Shaping a minibinder for the acetolactate synthase small subunit

The target is the small subunit of acetolactate synthase from an unclassified Candidatus Bathyarchaeota archaeon, or possibly one domain of that protein. The site combines an exposed strand edge, a helix with the loop leading into it, and a patch near the C-terminus.

Target sequence: MNGGYPVKPLNVISFLVENKPGVLFNISNNFRRKGFNIHSITAIAGEDPDTTRITITVRGEAQEITKLVEQLDKMVDVVKVKRLDPLRTVQRELVLVKLNTTDPMAREEALNTINNYKGLILDIKPDTVIAEVTGETPQINSFLRDVKHIGIIEAARTGITAIEKGWLTLED

The starting binder has 80 residues: MTESRSVTMASEDQAQRAFDLFLQLFDQLENPTLTVTRWESDGGYIVSATVTVPDDDEQEALLDAAMDELRDEVEEIKKS

Co-folded model of the target and the binder:
Amino acid sequence: MNGGYPVKPLNVISFLVENKPGVLFNISNNFRRKGFNIHSITAIAGEDPDTTRITITVRGEAQEITKLVEQLDKMVDVVKVKRLDPLRTVQRELVLVKLNTTDPMAREEALNTINNYKGLILDIKPDTVIAEVTGETPQINSFLRDVKHIGIIEAARTGITAIEKGWLTLED
Amino acid sequence: MTESRSVTMASEDQAQRAFDLFLQLFDQLENPTLTVTRWESDGGYIVSATVTVPDDDEQEALLDAAMDELRDEVEEIKKS
């Protein structure tokens, strides 16, 4: 990523796991021991209270990730794990950003930029605006870059959540 | 009960350590909804976490204790 060198592609791995203390940490340690640095992790308990859906993003070449997924599949608390094919997957993340709009020209630019990204204005004060933008990671990154000069007071960003298109589910 | 924390680290290695720390500290929780992410912004590496636990006195106390320990440990990571 830094120094101008190319970075490995970002992969999305989806899990269905037993809802027990320690499972999340064991999964993350498995990545770390094999030299994979997790970029984001989201865990949400499902309607089945005994299971949790986890979405992990990680950089790696396809063959490395394929081997990693095969190993993760053998873990006792992992019910299912799958690398999601980007062509067959819907993925999104969300950012909330608070912008310094004390300057009226900055305020007008902020509102225009938020609109261009199809964002939502969630709060508006004389000197601040809070916006929500959802999208794929490049869109979120582009938005943050485009509002940086206005003055980002605070930002909160989710990780990627993802599901496969069509009738396929994580269980098949 | 929901808690959020964002920290900015000077290096990717520090950010990875902070990311792992968040996960380690939240490991004791039952049925959490959580997100831990990291990204580069403004010359730094940001690590952010949001954690929601059920309305349960034990889980809320565990989350509070984790957030307190996180504060102390993050400062140690910044020194390395």
């Amino acid at each position: 990523m830094n120094g101008g060198y190319p970075v490995k592609p970002l992969n999305v791995i989806s899990f269905l796991v037993e809802n027990k203390p320690g499972v999340l940490f064991n999964i993350s340690n498995n990545f770390r021991r094999k030299g994979f640095n997790i970029h984001s992790i989201t865990a949400i308990a499902g309607e089945d209270p005994d299971t949790t859906r986890i979405t992990i993003t990680v950089r790696g070449e396809a063959q490395e990730i394929t081997k990693l997924v095969e190993q993760l599949d053998k873990m006792v608390d992992v019910v299912k794990v799958k690398r999601l094919d980007p062509l067959r997957t819907v993925q999104r993340e969300l950012v909330l950003v608070k912008l310094n709009t004390t300057d009226p020209m900055a305020r007008e630019e902020a509102l225009n930029t938020i609109n261009n990204y199809k964002g939502l204005i969630l709060d508006i004060k004389p000197d601040t605006v809070i916006a929500e933008v959802t999208g794929e990671t490049p869109q979120i990154n582009s938005f943050l870059r485009d509002v940086k000069h206005i003055g980002i007071i605070e930002a909160a960003r989710t990780g990627i959540t993802a599901i496969e298109k069509g009738w396929l589910t994580l269980e098949d | 009960m929901t808690e959020s924390r964002s920290v900015t680290m000077a290096s990717e290695d520090q950010a990875q350590r902070a990311f792992d720390l968040f996960l380690q500290l939240f490991d004791q929780l039952e049925n959490p909804t959580l997100t831990v992410t990291r990204w580069e912004s403004d010359g730094g590496y940001i690590v952010s976490a949001t954690v929601t636990v059920p309305d349960d006195d034990e889980q809320e106390a565990l989350l509070d204790a984790a957030m307190d320990e996180l504060r102390d440990e993050v400062e140690e990571i910044k020194k390395s």

The binder lays its second strand along target residues H39 to A43, while its first helix lies against target F25 and R32. All structures here are computed, and each effect reflects how a model rates the predicted interface, with nothing measured. Every mutant is built on the best design so far, which we call the reference, and compared with it. Swaps always name binder residues.

We begin with F19Y+V36F, which is predicted to be strongly deleterious. In the reference, binder F19 rests against target I38, S40 and I41, while V36 touches target I41 and hydrogen-bonds with it through the backbone. The mutant cannot be placed reliably on the target. Adding a hydroxyl and a bulky ring around the same isoleucine may crowd it, but we cannot separate the two swaps.

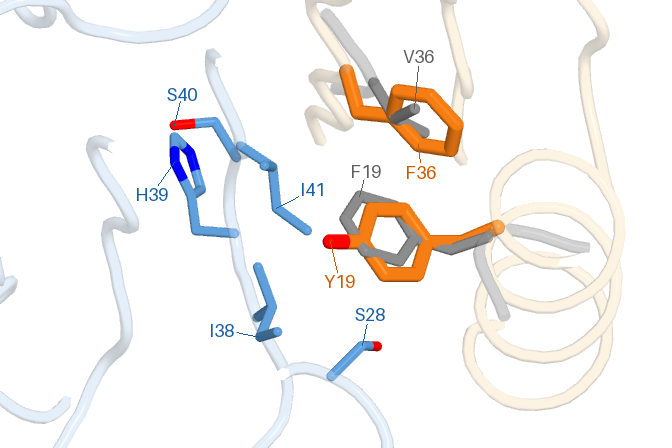
F19Y+V36F near target I38, S40 and I41, with old side chains in gray, new ones in orange and target residues in blue. Only one of the repeated predictions is pictured each time, with dashes for its possible hydrogen bonds; some don't hold up in repeat predictions, and the text doesn't count them.

T35Q+R38I is computed to be favorable. Binder Q35 keeps the threonine's contact with target T158 and also reaches T42. Binder I38 gives up the arginine's hydrogen bond to target I38 and some contact with H39, but retains the backbone pairing with H39. Nearby, binder T33 meets target I44, and T37 gains hydrogen bonds to the backbone of target T158 and G159. The strand may sit better overall, though neither swap can be credited alone. This pair becomes the reference.

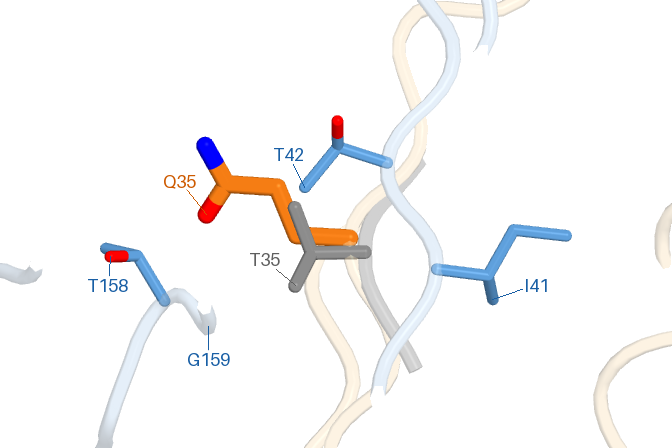
T35Q with target I41, T42, T158 and G159.

N31Q is predicted to be neutral. The longer amide in this binder loop trades a hydrogen bond to target N19 for simple contact, and bonds to the backbone of target P49 instead. With a little contact lost elsewhere, it looks like an even exchange, and we keep N31.

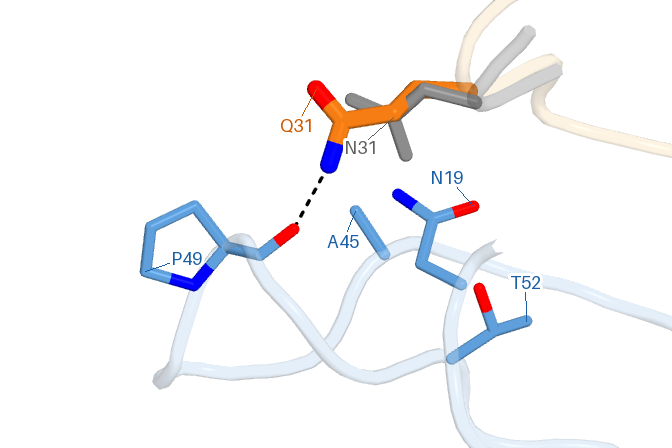
N31Q with target N19, A45, P49 and T52.

For Q16N+S48D, the prediction is beneficial. Binder Q16 hydrogen-bonds to target R32 and touches N37, whereas the shorter N16 hydrogen-bonds to both. On the third strand, S48 only grazes the target, but D48 contacts target A156 and bonds to the backbone of R157, whose positive charge may also suit an acid. Binder D27 draws closer to target V23 and L24, while S6 loses a hydrogen bond and T37 changes partners. Either swap could be responsible for the gain, and both are carried forward.

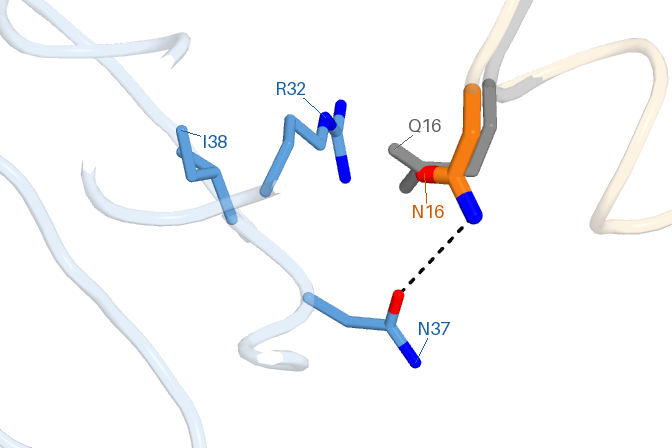
Q16N with target R32, N37 and I38.

T33V+V36R is computed to be highly unfavorable. Binder T33 normally touches target I44, and V36 pairs with target I41, but the model finds no dependable binding arrangement for this mutant. A long, charged arginine beside the hydrophobic I41 is a plausible cause, although T33V may contribute. The reference stands.

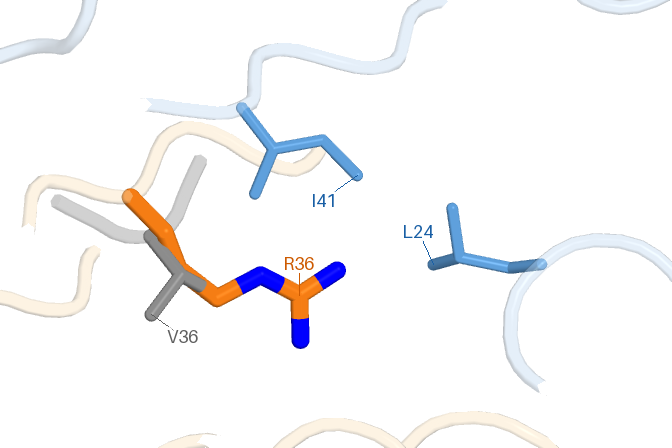
V36R with target L24 and I41.

The predicted effect of Q24A is neutral. Alanine touches target F25 just as glutamine does, which suggests that the amide adds little at this helix position. Q24 stays.

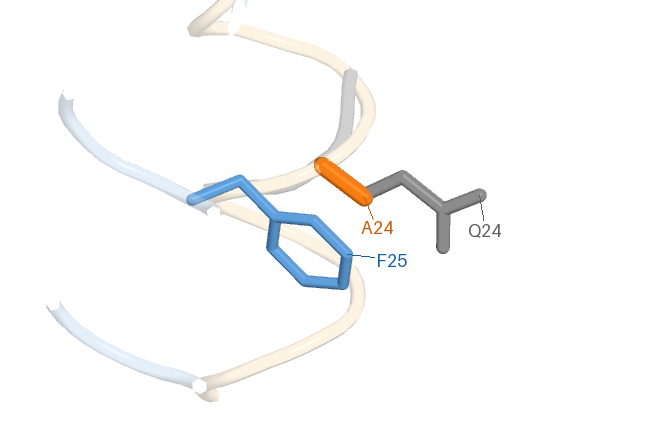
Q24A beside target F25.

With W39F+D42K, the computed effect is strongly unfavorable. Binder W39 lies across target L144, A155 and R157, and D42 forms a salt bridge with target K148. Neither replacement holds a consistent contact, and binder T37 and D48 lose interactions too. The smaller ring probably cannot span the patch, and lysine puts a positive charge where K148 had an acidic partner. How the loss divides between them is unknown.

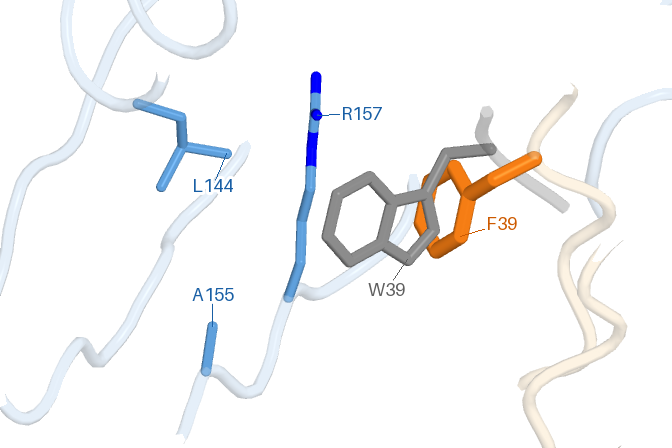
W39F with target L144, A155 and R157.

W39E on its own is predicted to be deleterious. Glutamate leaves the tryptophan's patch and merely brushes target H39, forming no salt bridge with R157. Binder D48 also loses its hold on target A156 and the R157 backbone. Since phenylalanine lost this patch as well, the broad indole surface seems to be what fits, and we retain W39.

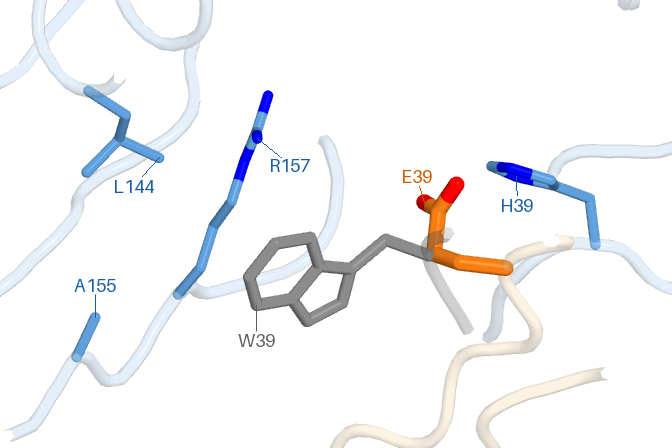
W39E with target H39, L144, A155 and R157.

N16Y is computed to be unfavorable. Tyrosine touches target N37 and bonds to the backbone of target I38, but it gives up the asparagine's hydrogen bonds to R32 and N37. Binder F19 and D27, farther along the helix, lose contacts too. The ring may nudge the helix out of place where a compact amide fits, so N16 remains.

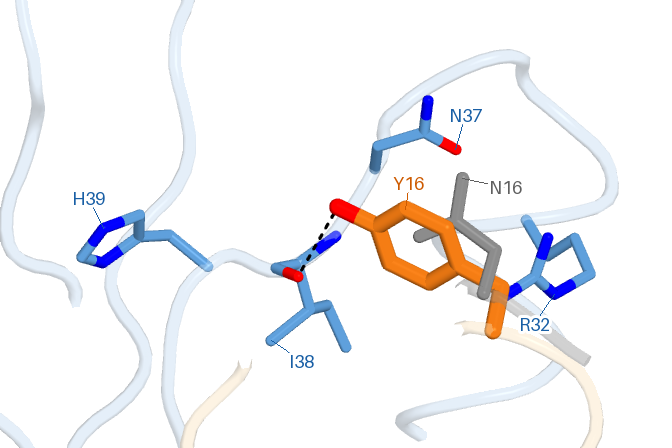
N16Y with target R32, N37, I38 and H39.

Y45W makes no appreciable difference to the prediction. Neither ring, on the binder's third strand, keeps a lasting contact with the target, so the extra surface apparently has nothing to engage. The reference is unchanged.

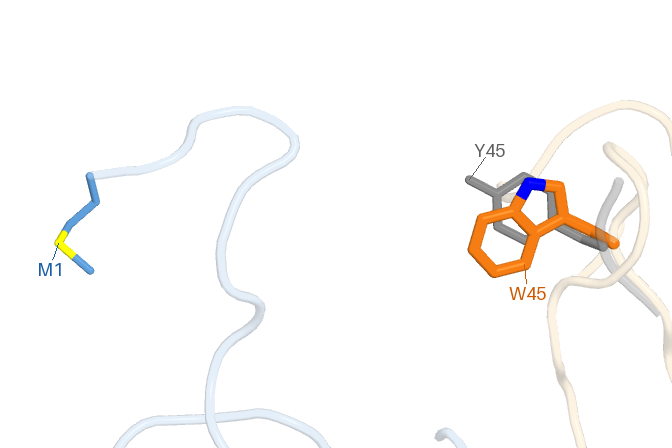
Y45W with target M1.

V36I is predicted to be beneficial. In the current reference, valine meets target I41 only through backbone hydrogen bonding. Isoleucine keeps that pairing and adds side-chain contact, while binder L23 gains contact with target F25. One extra carbon probably fills a small hydrophobic gap, preserving the branched shape that suits a strand, without the bulk of phenylalanine or the charge of arginine. I36 joins the reference.

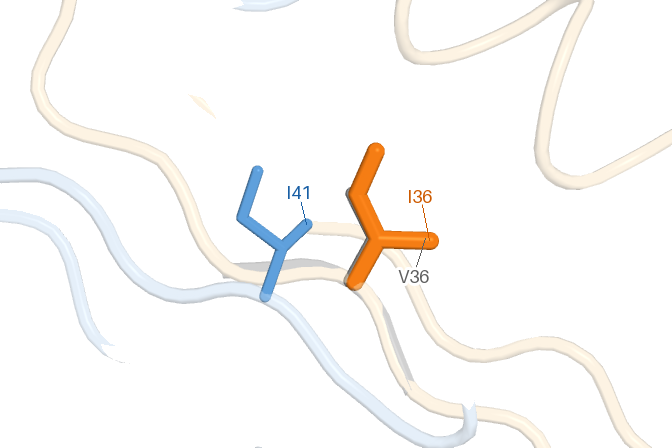
V36I beside target I41.

D27V+L34G is computed to be very unfavorable. Binder D27 hydrogen-bonds to the target backbone from G22 through F25, at the start of a helix, where exposed NH groups welcome a carboxylate. Valine still touches target L24 and F25 but loses those bonds. Glycine at position 34 keeps the backbone pairing with target A43, yet removes the leucine's contact with L24 and A43 and may loosen the strand. Both losses could matter, and a few new contacts elsewhere do not compensate. Neither swap is kept.

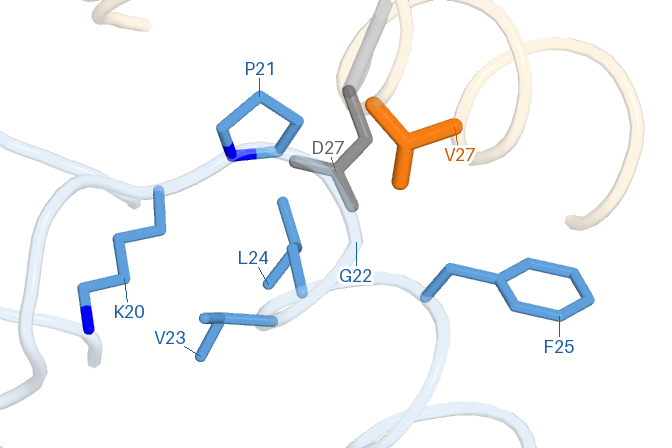
D27V with target residues K20 through F25.

The prediction for D20Q+Y45H is deleterious. Binder Q20 still touches target R32 but cannot form the aspartate's salt bridge, and N16 loses its grip on the same arginine. Position 45 stays out of steady contact, as it did with tryptophan. The missing charge is therefore the likelier cause, although D20Q is not tested alone. We stay with the reference.

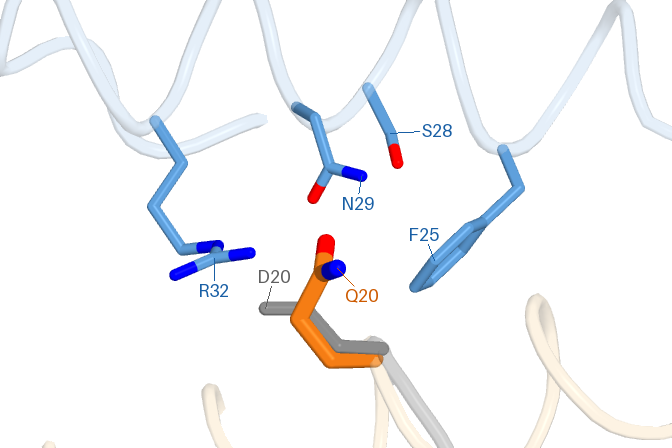
D20Q with target F25, S28, N29 and R32.

T37R is computed to be unfavorable. Binder T37 sits among target S40, R157 and T158 and hydrogen-bonds to the backbone of H39. Arginine reaches target E93 to make a salt bridge, but it loses the H39 bond and the T158 contact, and brings its positive charge close to R157. These costs appear to outweigh the new ion pair, so threonine stays.

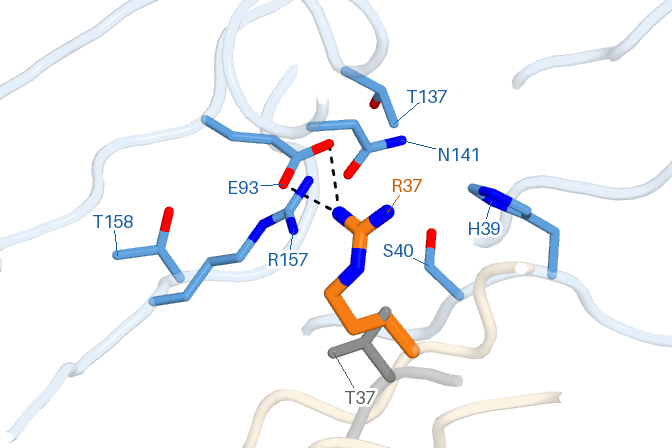
T37R with target H39, S40, E93, R157 and T158.

Q35S is predicted to be beneficial. Serine gives up the glutamine's contacts with target T42 and T158 and forms a hydrogen bond to the backbone of G159. A short, well-placed hydroxyl seems to be worth more here than a longer side chain's surface. S35 is carried forward.

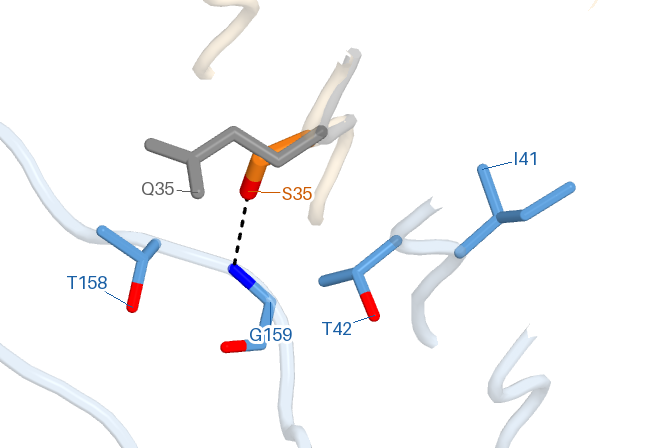
Q35S with target I41, T42, T158 and G159.

F19I+D48N is predicted to be severely deleterious. Binder I19 still reaches target I38 but loses the ring's contact with S40 and I41. Binder N48 keeps the hydrogen bond to the target R157 backbone and adds one to A155, though it lacks the negative charge. Along the first helix, N16 and D27 lose interactions while some new ones appear, suggesting a shift. Removing the ring may leave a hollow, but the lost charge could also contribute. The reference is retained.

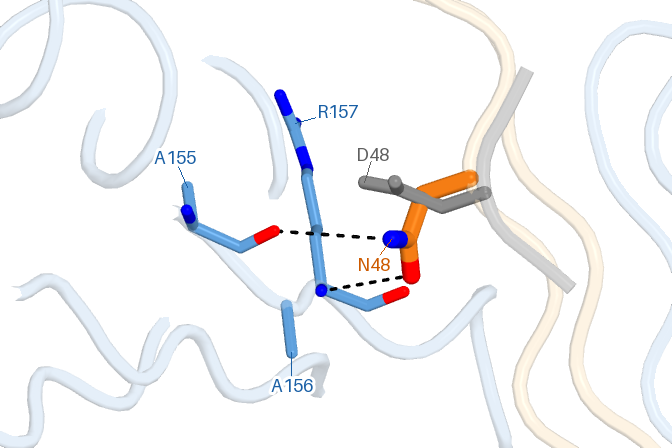
D48N with target A155, A156 and R157.

The best design overall is thus the Q35S mutant, which differs from the start by Q16N+T35S+V36I+R38I+S48D. It is predicted to be far better than the starting binder, and its interface is modelled with confidence.

Final sequence: MTESRSVTMASEDQANRAFDLFLQLFDQLENPTLSITIWESDGGYIVDATVTVPDDDEQEALLDAAMDELRDEVEEIKKS

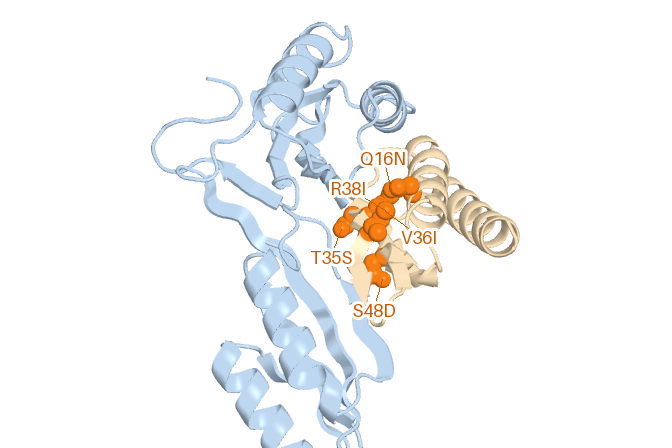
The final complex, with the target in pale blue, the binder in pale orange and side chains that differ from the start as orange spheres.

So what does this target want? The predictions favor a strand whose backbone pairs with target A43, I41 and H39 through binder positions 34, 36 and 38. Single swaps support isoleucine at 36 against target I41, serine at 35 and threonine at 37 for bonding to the target backbone, tryptophan at 39 over target L144, A155 and R157, and a compact amide at 16 near target R32 and N37.

Paired swaps suggest, less directly, keeping F19 and L34 for hydrophobic contact, D27 at the start of the target helix, and D20, D42 and D48 near target R32, K148 and R157, respectively. Binder positions 24, 31 and 45 tolerate the single swaps tried. The predictions argue against crowding target I41, shrinking the large hydrophobic side chains, removing those acids, or placing positive charge beside target R157 or K148.